Variants of a minibinder against the Paracoccus Hpt protein

The surface that this binder covers on the Hpt protein of Paracoccus is built from helices. It includes leucine, isoleucine, valine and phenylalanine side chains, many glutamates, and several other polar residues.

Target sequence: MLDWSRINELRGEVGDDEFQLILELFLDEVEGVIMRLSRRDALRLETDLHFLKGCASNLGFADFGDLCDACERKAAGGRPAEVDIESLLASYAASKRALMGRLDAALHPGRGGRRA

Starting sequence of the 70-residue minibinder: GYLTPEQIRAEMEKIAAEHGLEPSALAYRLLNDMIGNAQRLSGEPDVPLRDAEDILRFMARLFRRFAEAQ

Predicted starting complex, target first:
């Protein structure tokens, strides 16, 4: 879940360009790690999940963050094979779509329409 | 080790100054949110050094990108 009240408050104090740059940097960092997870690199699994949990908190991706935490605990507890990478990827994709859909509507109100 | 929230903020301000910038209200809010999240995840009142370094590296990238967009 996104904390839109905090986000909208801050956007009103700074320009949309700075906000968009911050968001792009966050997503770039996260997606580099997501690519590593999709390749199932077990050596970095716990470290990557810890990083993603922190990023999810910063982005307000609550459901994704909870899943990252649960998966991190499995990896740390000697059960890395039980980490459901596909559920992680699906949760991230859903969270990103929700964020981008809301941002696209706010920035381009005349466009209207879904993107897949 | 650990860094305090005040030490992290001071380092961010130094980084911004290196790019000829003053941090915006958004940059301070973002820094505070990242610090708070790191504190919550670690359960400690200060920020573990690894997490602090990640935060500051991100802020450095932010200021570099913003300076380039100018």
């Amino acid at each position: 879940m996104l904390d839109w009240s905090r986000i909208n408050e801050l956007r009103g104090e700074v320009g949309d360009d700075e906000f968009q740059l911050i968001l792009e940097l966050f997503l770039d960092e996260v997606e580099g790690v997501i690519m590593r997870l999709s390749r199932r690199d077990a050596l970095r699994l716990e470290t990557d999940l810890h990083f993603l949990k922190g990023c999810a908190s910063n982005l307000g991706f609550a459901d994704f963050g909870d899943l990252c935490d649960a998966c991190e605990r499995k990896a740390a507890g000697g059960r890395p094979a039980e980490v459901d990478i596909e559920s992680l990827l699906a949760s991230y994709a859903a969270s990103k779509r929700a964020l981008m859909g809301r941002l696209d509507a706010a920035l381009h109100p005349g466009r209207g329409g879904r993107r897949a | 080790g650990y860094l305090t929230p005040e030490q992290i903020r001071a380092e961010m301000e130094k980084i911004a100054a290196e790019h000829g910038l003053e941090p915006s209200a958004l940059a301070y809010r973002l820094l505070n949110d990242m610090i708070g999240n790191a504190q919550r995840l670690s359960g400690e009142p200060d920020v573990p050094l690894r997490d602090a370094e990640d935060i500051l590296r991100f802020m450095a990238r932010l200021f570099r990108r913003f300076a380039e967009a100018q």

All structures here are computed, and the outcomes come from scoring their interfaces, with nothing measured. Each candidate is made from the incumbent, the best design so far, and compared with it.

1. What happens with arginine in place of Leu26 and glutamate in place of Arg61? Leu26, in the binder's second helix, rests against target Val14, Glu18, Phe19 and Ile22, while Arg61, in the third helix, forms a salt bridge with target Glu29. Prediction: The rank is about the same, and the starting design stays. Arg26 hydrogen-bonds to the backbone of target Val14, while Glu61 touches target Leu25 and faces the like charge of Glu29. A gain and a loss may cancel, or both may matter little.

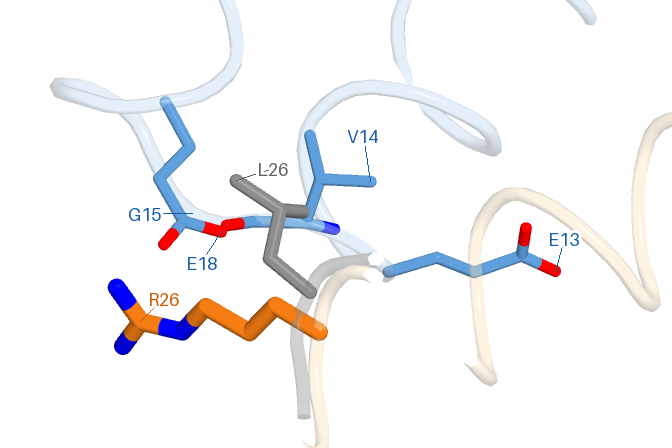
Arginine in place of Leu26 near target Glu13, Val14, Gly15 and Glu18, with the old binder laid onto the new pose (old side chain gray, new orange, target blue). Here and below, any dashes link polar atoms that lie close in one sampled model; some don't hold up in repeat predictions, and the text doesn't count them.

2. How does the binder fare with glutamine in place of Phe58, a third-helix residue lying against target Leu25, Phe26 and Glu29? Prediction: It ranks worse and is set aside. The variant cannot be placed reliably on the target, so its contacts are unknown. A polar amide is probably a poor substitute for a ring on this largely nonpolar patch.

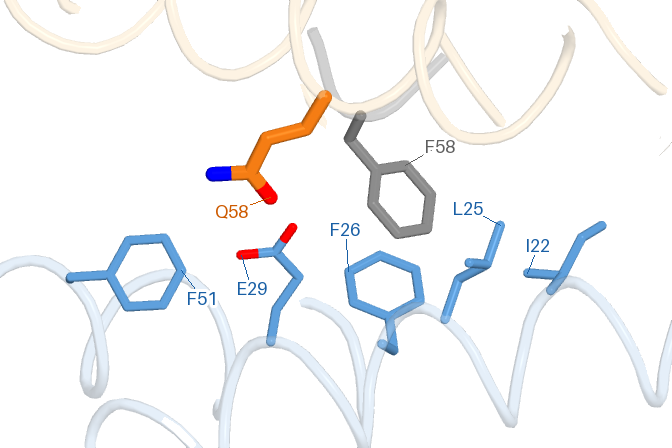
Glutamine in place of Phe58, laid onto the earlier design's pose, with target Ile22, Leu25, Phe26, Glu29 and Phe51.

3. What about histidine in place of Phe58, opposite the same target residues? Prediction: This candidate is inferior by the score and is dropped. Its position on the target is also uncertain. Histidine is aromatic but smaller and more polar than phenylalanine, so both results suggest that the site needs hydrophobic bulk.

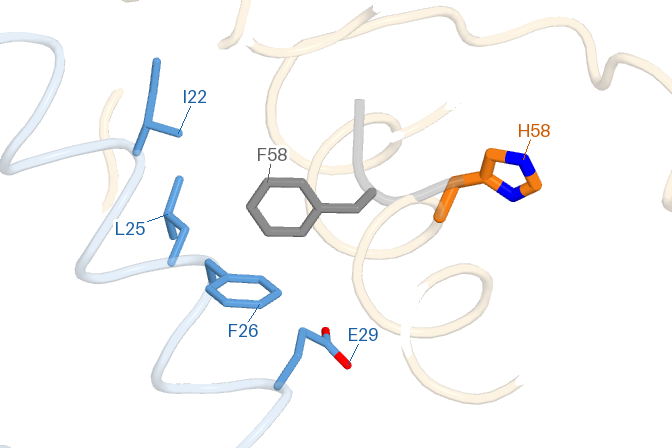
Histidine in place of Phe58, with target Ile22, Leu25, Phe26 and Glu29.

4. What follows from proline in place of Leu26 together with tyrosine in place of Leu62? Leu26 covers the patch around target Val14, and Leu62, in the third helix, meets target Leu21, Ile22 and Leu25. Prediction: The pair ranks far better and becomes the incumbent. Pro26 touches only target Val14. Tyr62 lies against target Glu18 and Ile22 and hydrogen-bonds to the glutamate, while binder Phe58 gains contact with that isoleucine. Proline is often well tolerated near the start of a helix, as here, but this candidate alone cannot divide the credit.

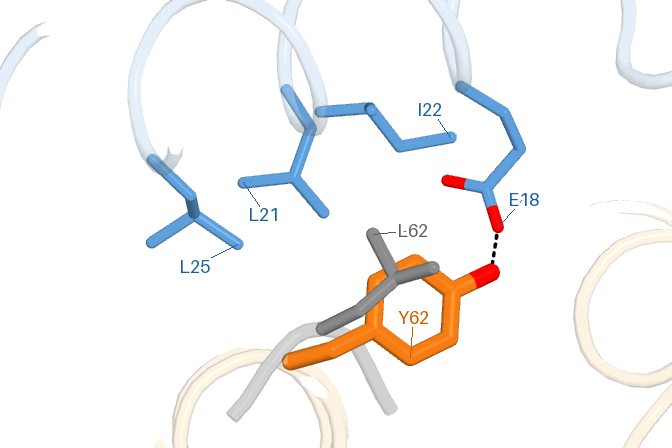
Tyrosine in place of Leu62, with target Glu18, Leu21, Ile22 and Leu25.

5. Where does the design rank with alanine in place of Pro26, whose partner is target Val14? Prediction: It is roughly level with the incumbent, which keeps proline. Alanine touches the same valine, so the proline ring seems dispensable, and a compact side chain may be all this position needs.

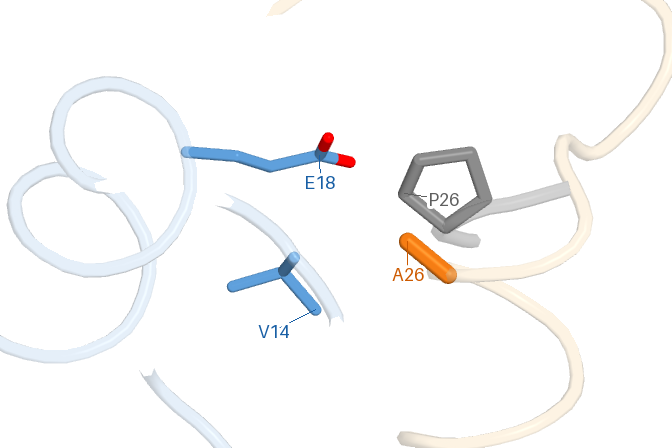
Alanine in place of Pro26, with target Val14 and Glu18.

6. What is the effect of leucine in place of Tyr62, which hydrogen-bonds to target Glu18 and touches Ile22? Prediction: The score hardly moves, and tyrosine stays. Leucine returns to target Leu21, Ile22 and Leu25, perhaps making up in nonpolar contact for the hydrogen bond. Because this candidate differs from the start only by Pro26, that mutation appears to account for most of the gain in candidate 4.

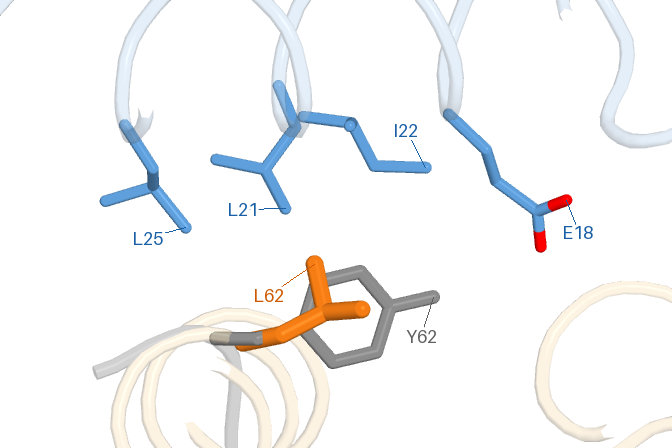
Leucine in place of Tyr62, with target Glu18, Leu21, Ile22 and Leu25.

7. Binder Arg40, in the second helix, sits near another positive charge, target Arg6. What does tyrosine in place of Arg40 do? Prediction: The ranking is essentially unchanged, so arginine remains. Tyr40 finds no lasting partner. Contacts appear elsewhere, including a hydrogen bond from binder Arg29 to the backbone of target Glu13, without evident benefit. Repulsion between the two flexible arginines probably costs little.

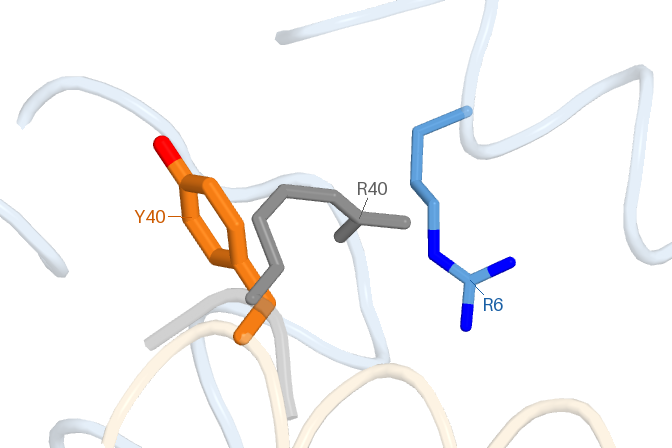
Tyrosine in place of Arg40, with target Arg6.

8. How does isoleucine in place of Asp33 compare? This second-helix aspartate forms a salt bridge with target Arg6 and lies near the like charge of target Glu13. Prediction: The candidate is superior by the score and takes over as incumbent. Ile33 settles against target Glu9, Leu10 and Glu13. Binder Arg29 gains a hydrogen bond to the backbone of target Glu13, and binder Pro26 reaches target Glu18. Covering nonpolar atoms and removing an acid from among glutamates likely outweigh the lost salt bridge.

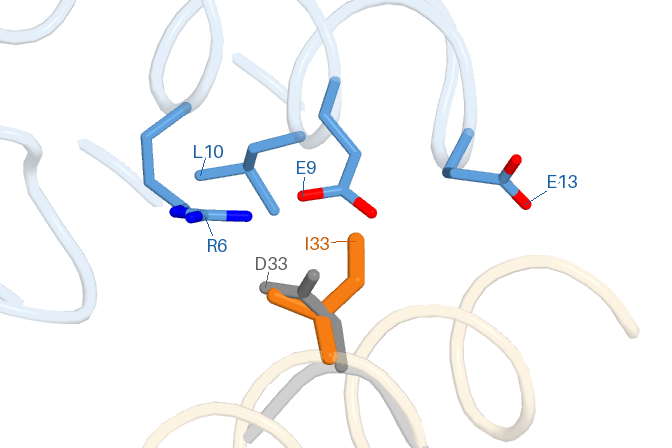
Isoleucine in place of Asp33, with target Arg6, Glu9, Leu10 and Glu13.

9. What comes of tyrosine in place of Asp51, a third-helix residue that touches and hydrogen-bonds to target His50? Prediction: The design ranks worse, and aspartate is retained. Tyr51 still touches the histidine and hydrogen-bonds to target Lys53, but binder positions 50 and 51 both lose their hydrogen bonds to target His50. The large ring may disrupt a small polar network.

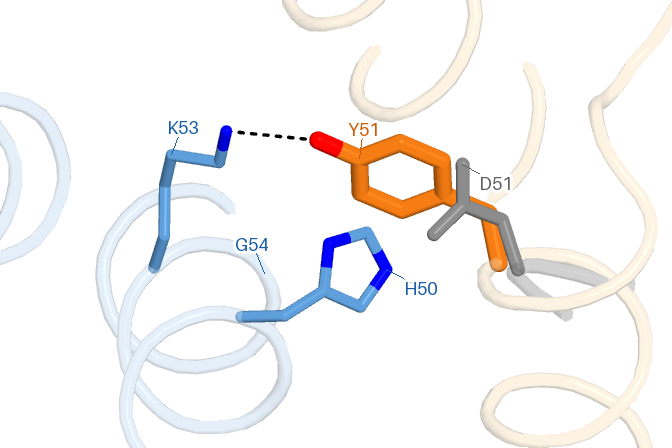
Tyrosine in place of Asp51, with target His50, Lys53 and Gly54.

10. Near the end of the third helix, binder Phe66 leans on target Leu21. How does lysine in place of Phe66 fare? Prediction: It ranks better and is carried forward. Lys66 exchanges the leucine contact for a salt bridge with target Glu18. A positive charge plausibly suits this acidic edge of the site more than a hydrophobic ring does.

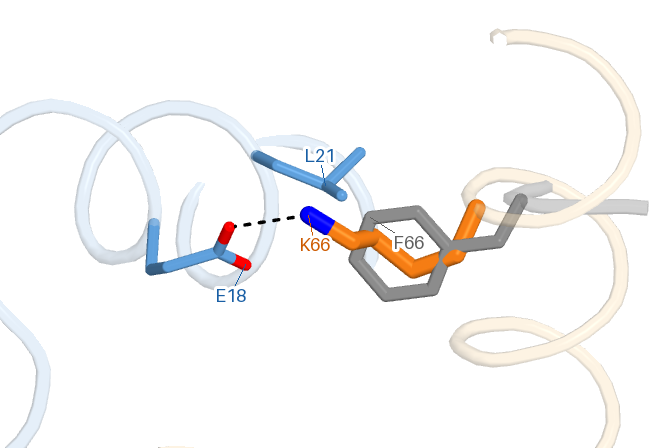
Lysine in place of Phe66, with target Glu18 and Leu21.

11. What results from glutamate in place of Arg40 plus phenylalanine in place of Arg57? Arg40 is close to target Arg6, and Arg57, in the third helix, has no consistent target partner. Prediction: The result is a near tie, and neither mutation is kept. Glu40 forms a salt bridge with target Arg6, while Phe57 only grazes target Glu29. Binder Asn37 shifts its packing from target Ser57 to Arg6. As in candidate 7, the charge at position 40 seems to count for little.

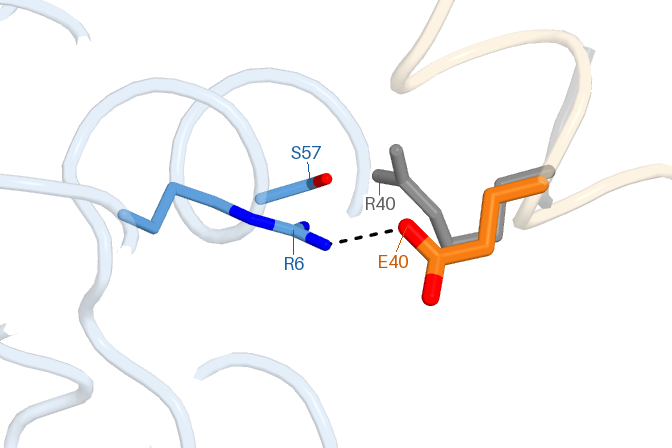
Glutamate in place of Arg40, with target Arg6 and Ser57.

12. What happens with valine in place of Leu3, a binder loop residue that makes no regular contact with the target? Prediction: The two designs rank about equally, and the incumbent stands. Valine also stays clear of the target, so this conservative mutation presumably leaves the interface as it is.

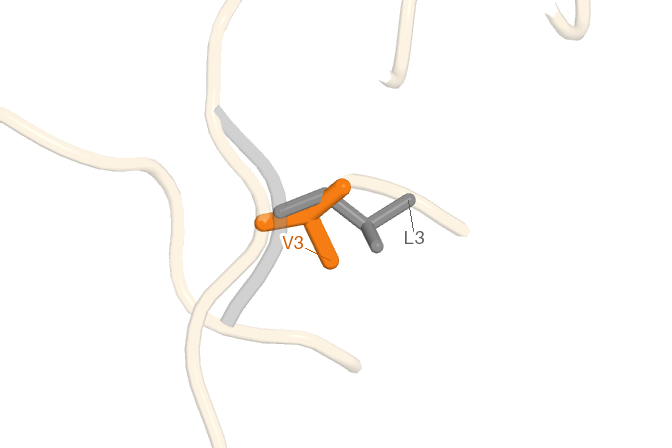
Valine in place of Leu3, with no target residue close enough to draw.

13. How does the second helix respond to phenylalanine in place of Leu30 and methionine in place of Ile33? Leu30 contacts target Ile22, and Ile33 contacts target Leu10 and Glu13. Prediction: By the score the pair is inferior, and it is discarded. Phe30 additionally reaches target Phe26, and Met33 reaches target Glu9. However, the hydrogen bond from binder Asn37 moves from target Asn58 to Ser57, and binder Leu41 leaves that serine. The larger or longer side chains may nudge the helix out of position, though neither is tested alone.

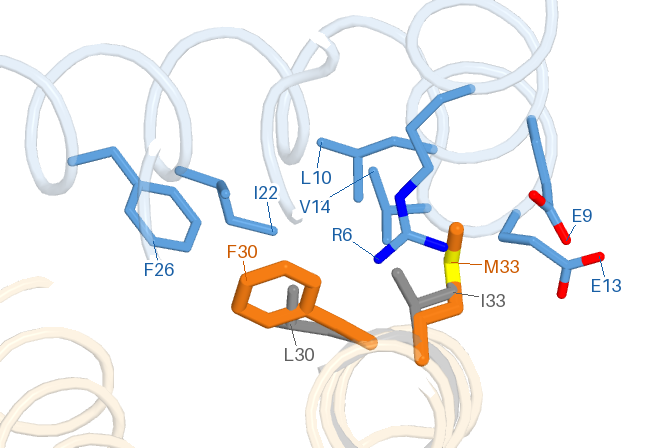
Methionine in place of Ile33 and phenylalanine in place of Leu30, with target Arg6, Glu9, Leu10, Glu13, Val14, Ile22 and Phe26.

14. Binder Arg61 lies along target Glu29 and pairs with its charge. What does lysine in place of Arg61 do? Prediction: There is no appreciable change, so arginine stays. Lysine reproduces both the packing and the salt bridge, which suggests that either long, positive side chain serves.

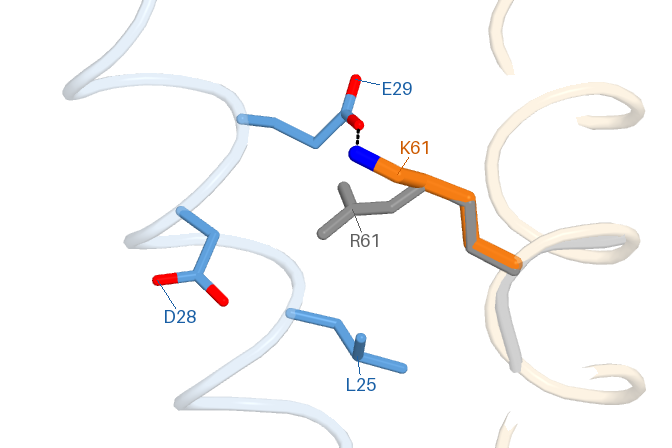
Lysine in place of Arg61, with target Leu25, Asp28 and Glu29.

15. Where does a candidate rank with valine in place of Asn37 and isoleucine in place of Tyr62? Asn37, in the second helix, touches target Ser57 and hydrogen-bonds to target Asn58. Tyr62 now spans target Glu18, Leu21, Ile22 and Leu25, still hydrogen-bonding to the glutamate. Prediction: It ranks far worse and is rejected. Val37 touches both of the asparagine's partners but has no polar side chain to bond with, Ile62 keeps only target Leu25, and binder Leu41 loses target Ser57. Lost hydrogen bonds and thinner packing are likely causes, and beta-branched residues can also strain helices. Each mutation's share is unknown.

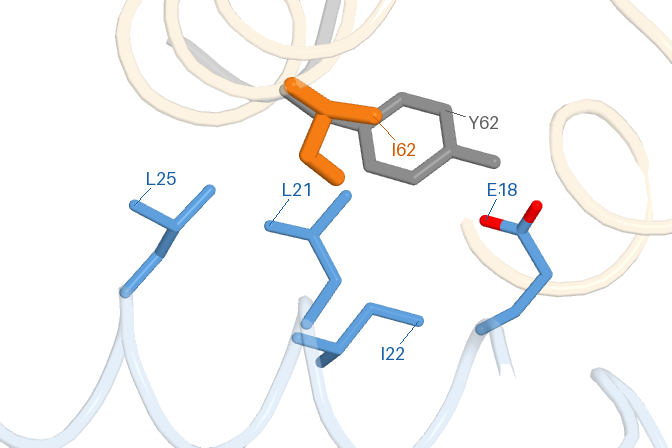
Isoleucine in place of Tyr62, with target Glu18, Leu21, Ile22 and Leu25.

16. What is the effect of glutamate in place of Gln7, which sits in the binder's first helix without a stable target contact? Prediction: The rank holds about steady, and the mutation is not adopted. Glu7 has no lasting partner either, and its charge is probably too far from the target's acids to matter.

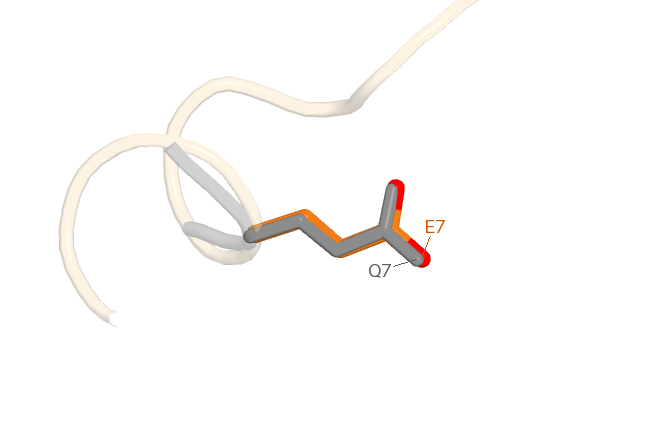
Glutamate in place of Gln7, with no target residue near enough to show.

17. What follows from phenylalanine in place of Asp54 combined with leucine in place of Tyr62? Asp54, in the third helix, rests on target Phe51, and Tyr62 has the contacts given for candidate 15. Prediction: The combination ranks worse, leaving the incumbent in place. Phe54 meets target Phe26, Glu29, Phe51 and Cys55, and Leu62 keeps the nonpolar partners of tyrosine but loses target Glu18. Binder Arg50 loses its salt bridge to target Glu72. The neutral result for leucine in candidate 6 casts suspicion on Phe54, but the incumbent has since changed, so that inference is tentative.

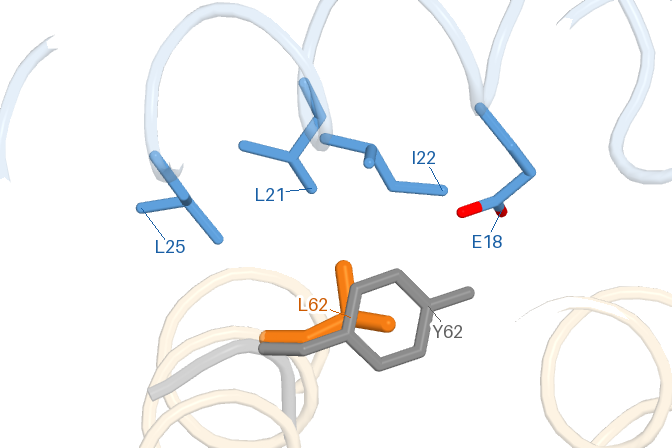
Leucine in place of Tyr62, beside target Glu18, Leu21, Ile22 and Leu25.

18. How does the binder fare with arginine in place of Tyr62, which engages both target Glu18 and the neighboring nonpolar patch? Prediction: Arginine is inferior by the score, and tyrosine is kept. Arg62 forms a salt bridge with target Glu18 but gives up Leu21, Ile22 and Leu25. A charge pair apparently cannot replace the coverage that tyrosine or leucine provides.

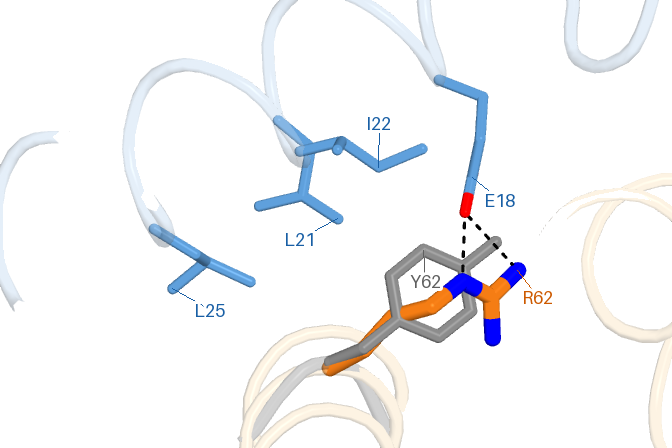
Arginine in place of Tyr62, with target Glu18, Leu21, Ile22 and Leu25.

The best design overall is candidate 10, with proline in place of Leu26, isoleucine in place of Asp33, tyrosine in place of Leu62 and lysine in place of Phe66. It ranks far better than the start, and its interface is predicted with confidence.

Final sequence: GYLTPEQIRAEMEKIAAEHGLEPSAPAYRLLNIMIGNAQRLSGEPDVPLRDAEDILRFMARYFRRKAEAQ

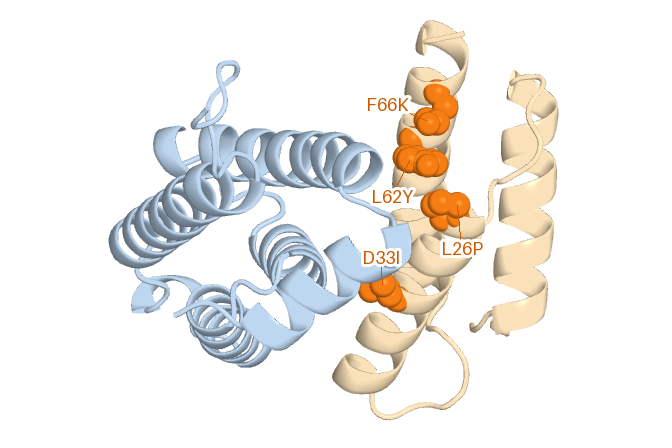
The whole final complex, with the target pale blue, the binder pale orange and side chains that differ from the start as orange spheres.

Against this target, the predictions favor hydrophobic coverage of Leu21, Ile22, Leu25 and Phe26, supplied by binder Leu30, Met34, Phe58 and Tyr62. Position 58 prefers phenylalanine to glutamine or histidine. Position 62 takes tyrosine, or leucine in at least one setting, but disfavors arginine. Along the second helix, the preference is for a compact proline or alanine at 26, beside target Val14, and isoleucine at 33, over target Leu10.

Around that center, the favored design meets target acids with positive side chains: binder Arg29, Arg50, Arg61, Arg65 and Lys66 pair with target Glu13, Glu72, Glu29, Glu24 and Glu18, respectively. The predictions also support keeping the hydrogen bonds from binder Asp51 to target His50 and, less directly, from binder Asn37 to target Asn58. The mutations tried at binder positions 3, 7, 40 and 57 make little difference. Combinations to avoid are Val37 with Ile62, Phe30 with Met33, and Phe54 with Leu62. The latter two show that a side chain can reach more of the target while the design ranks worse, possibly because polar contacts nearby are disturbed.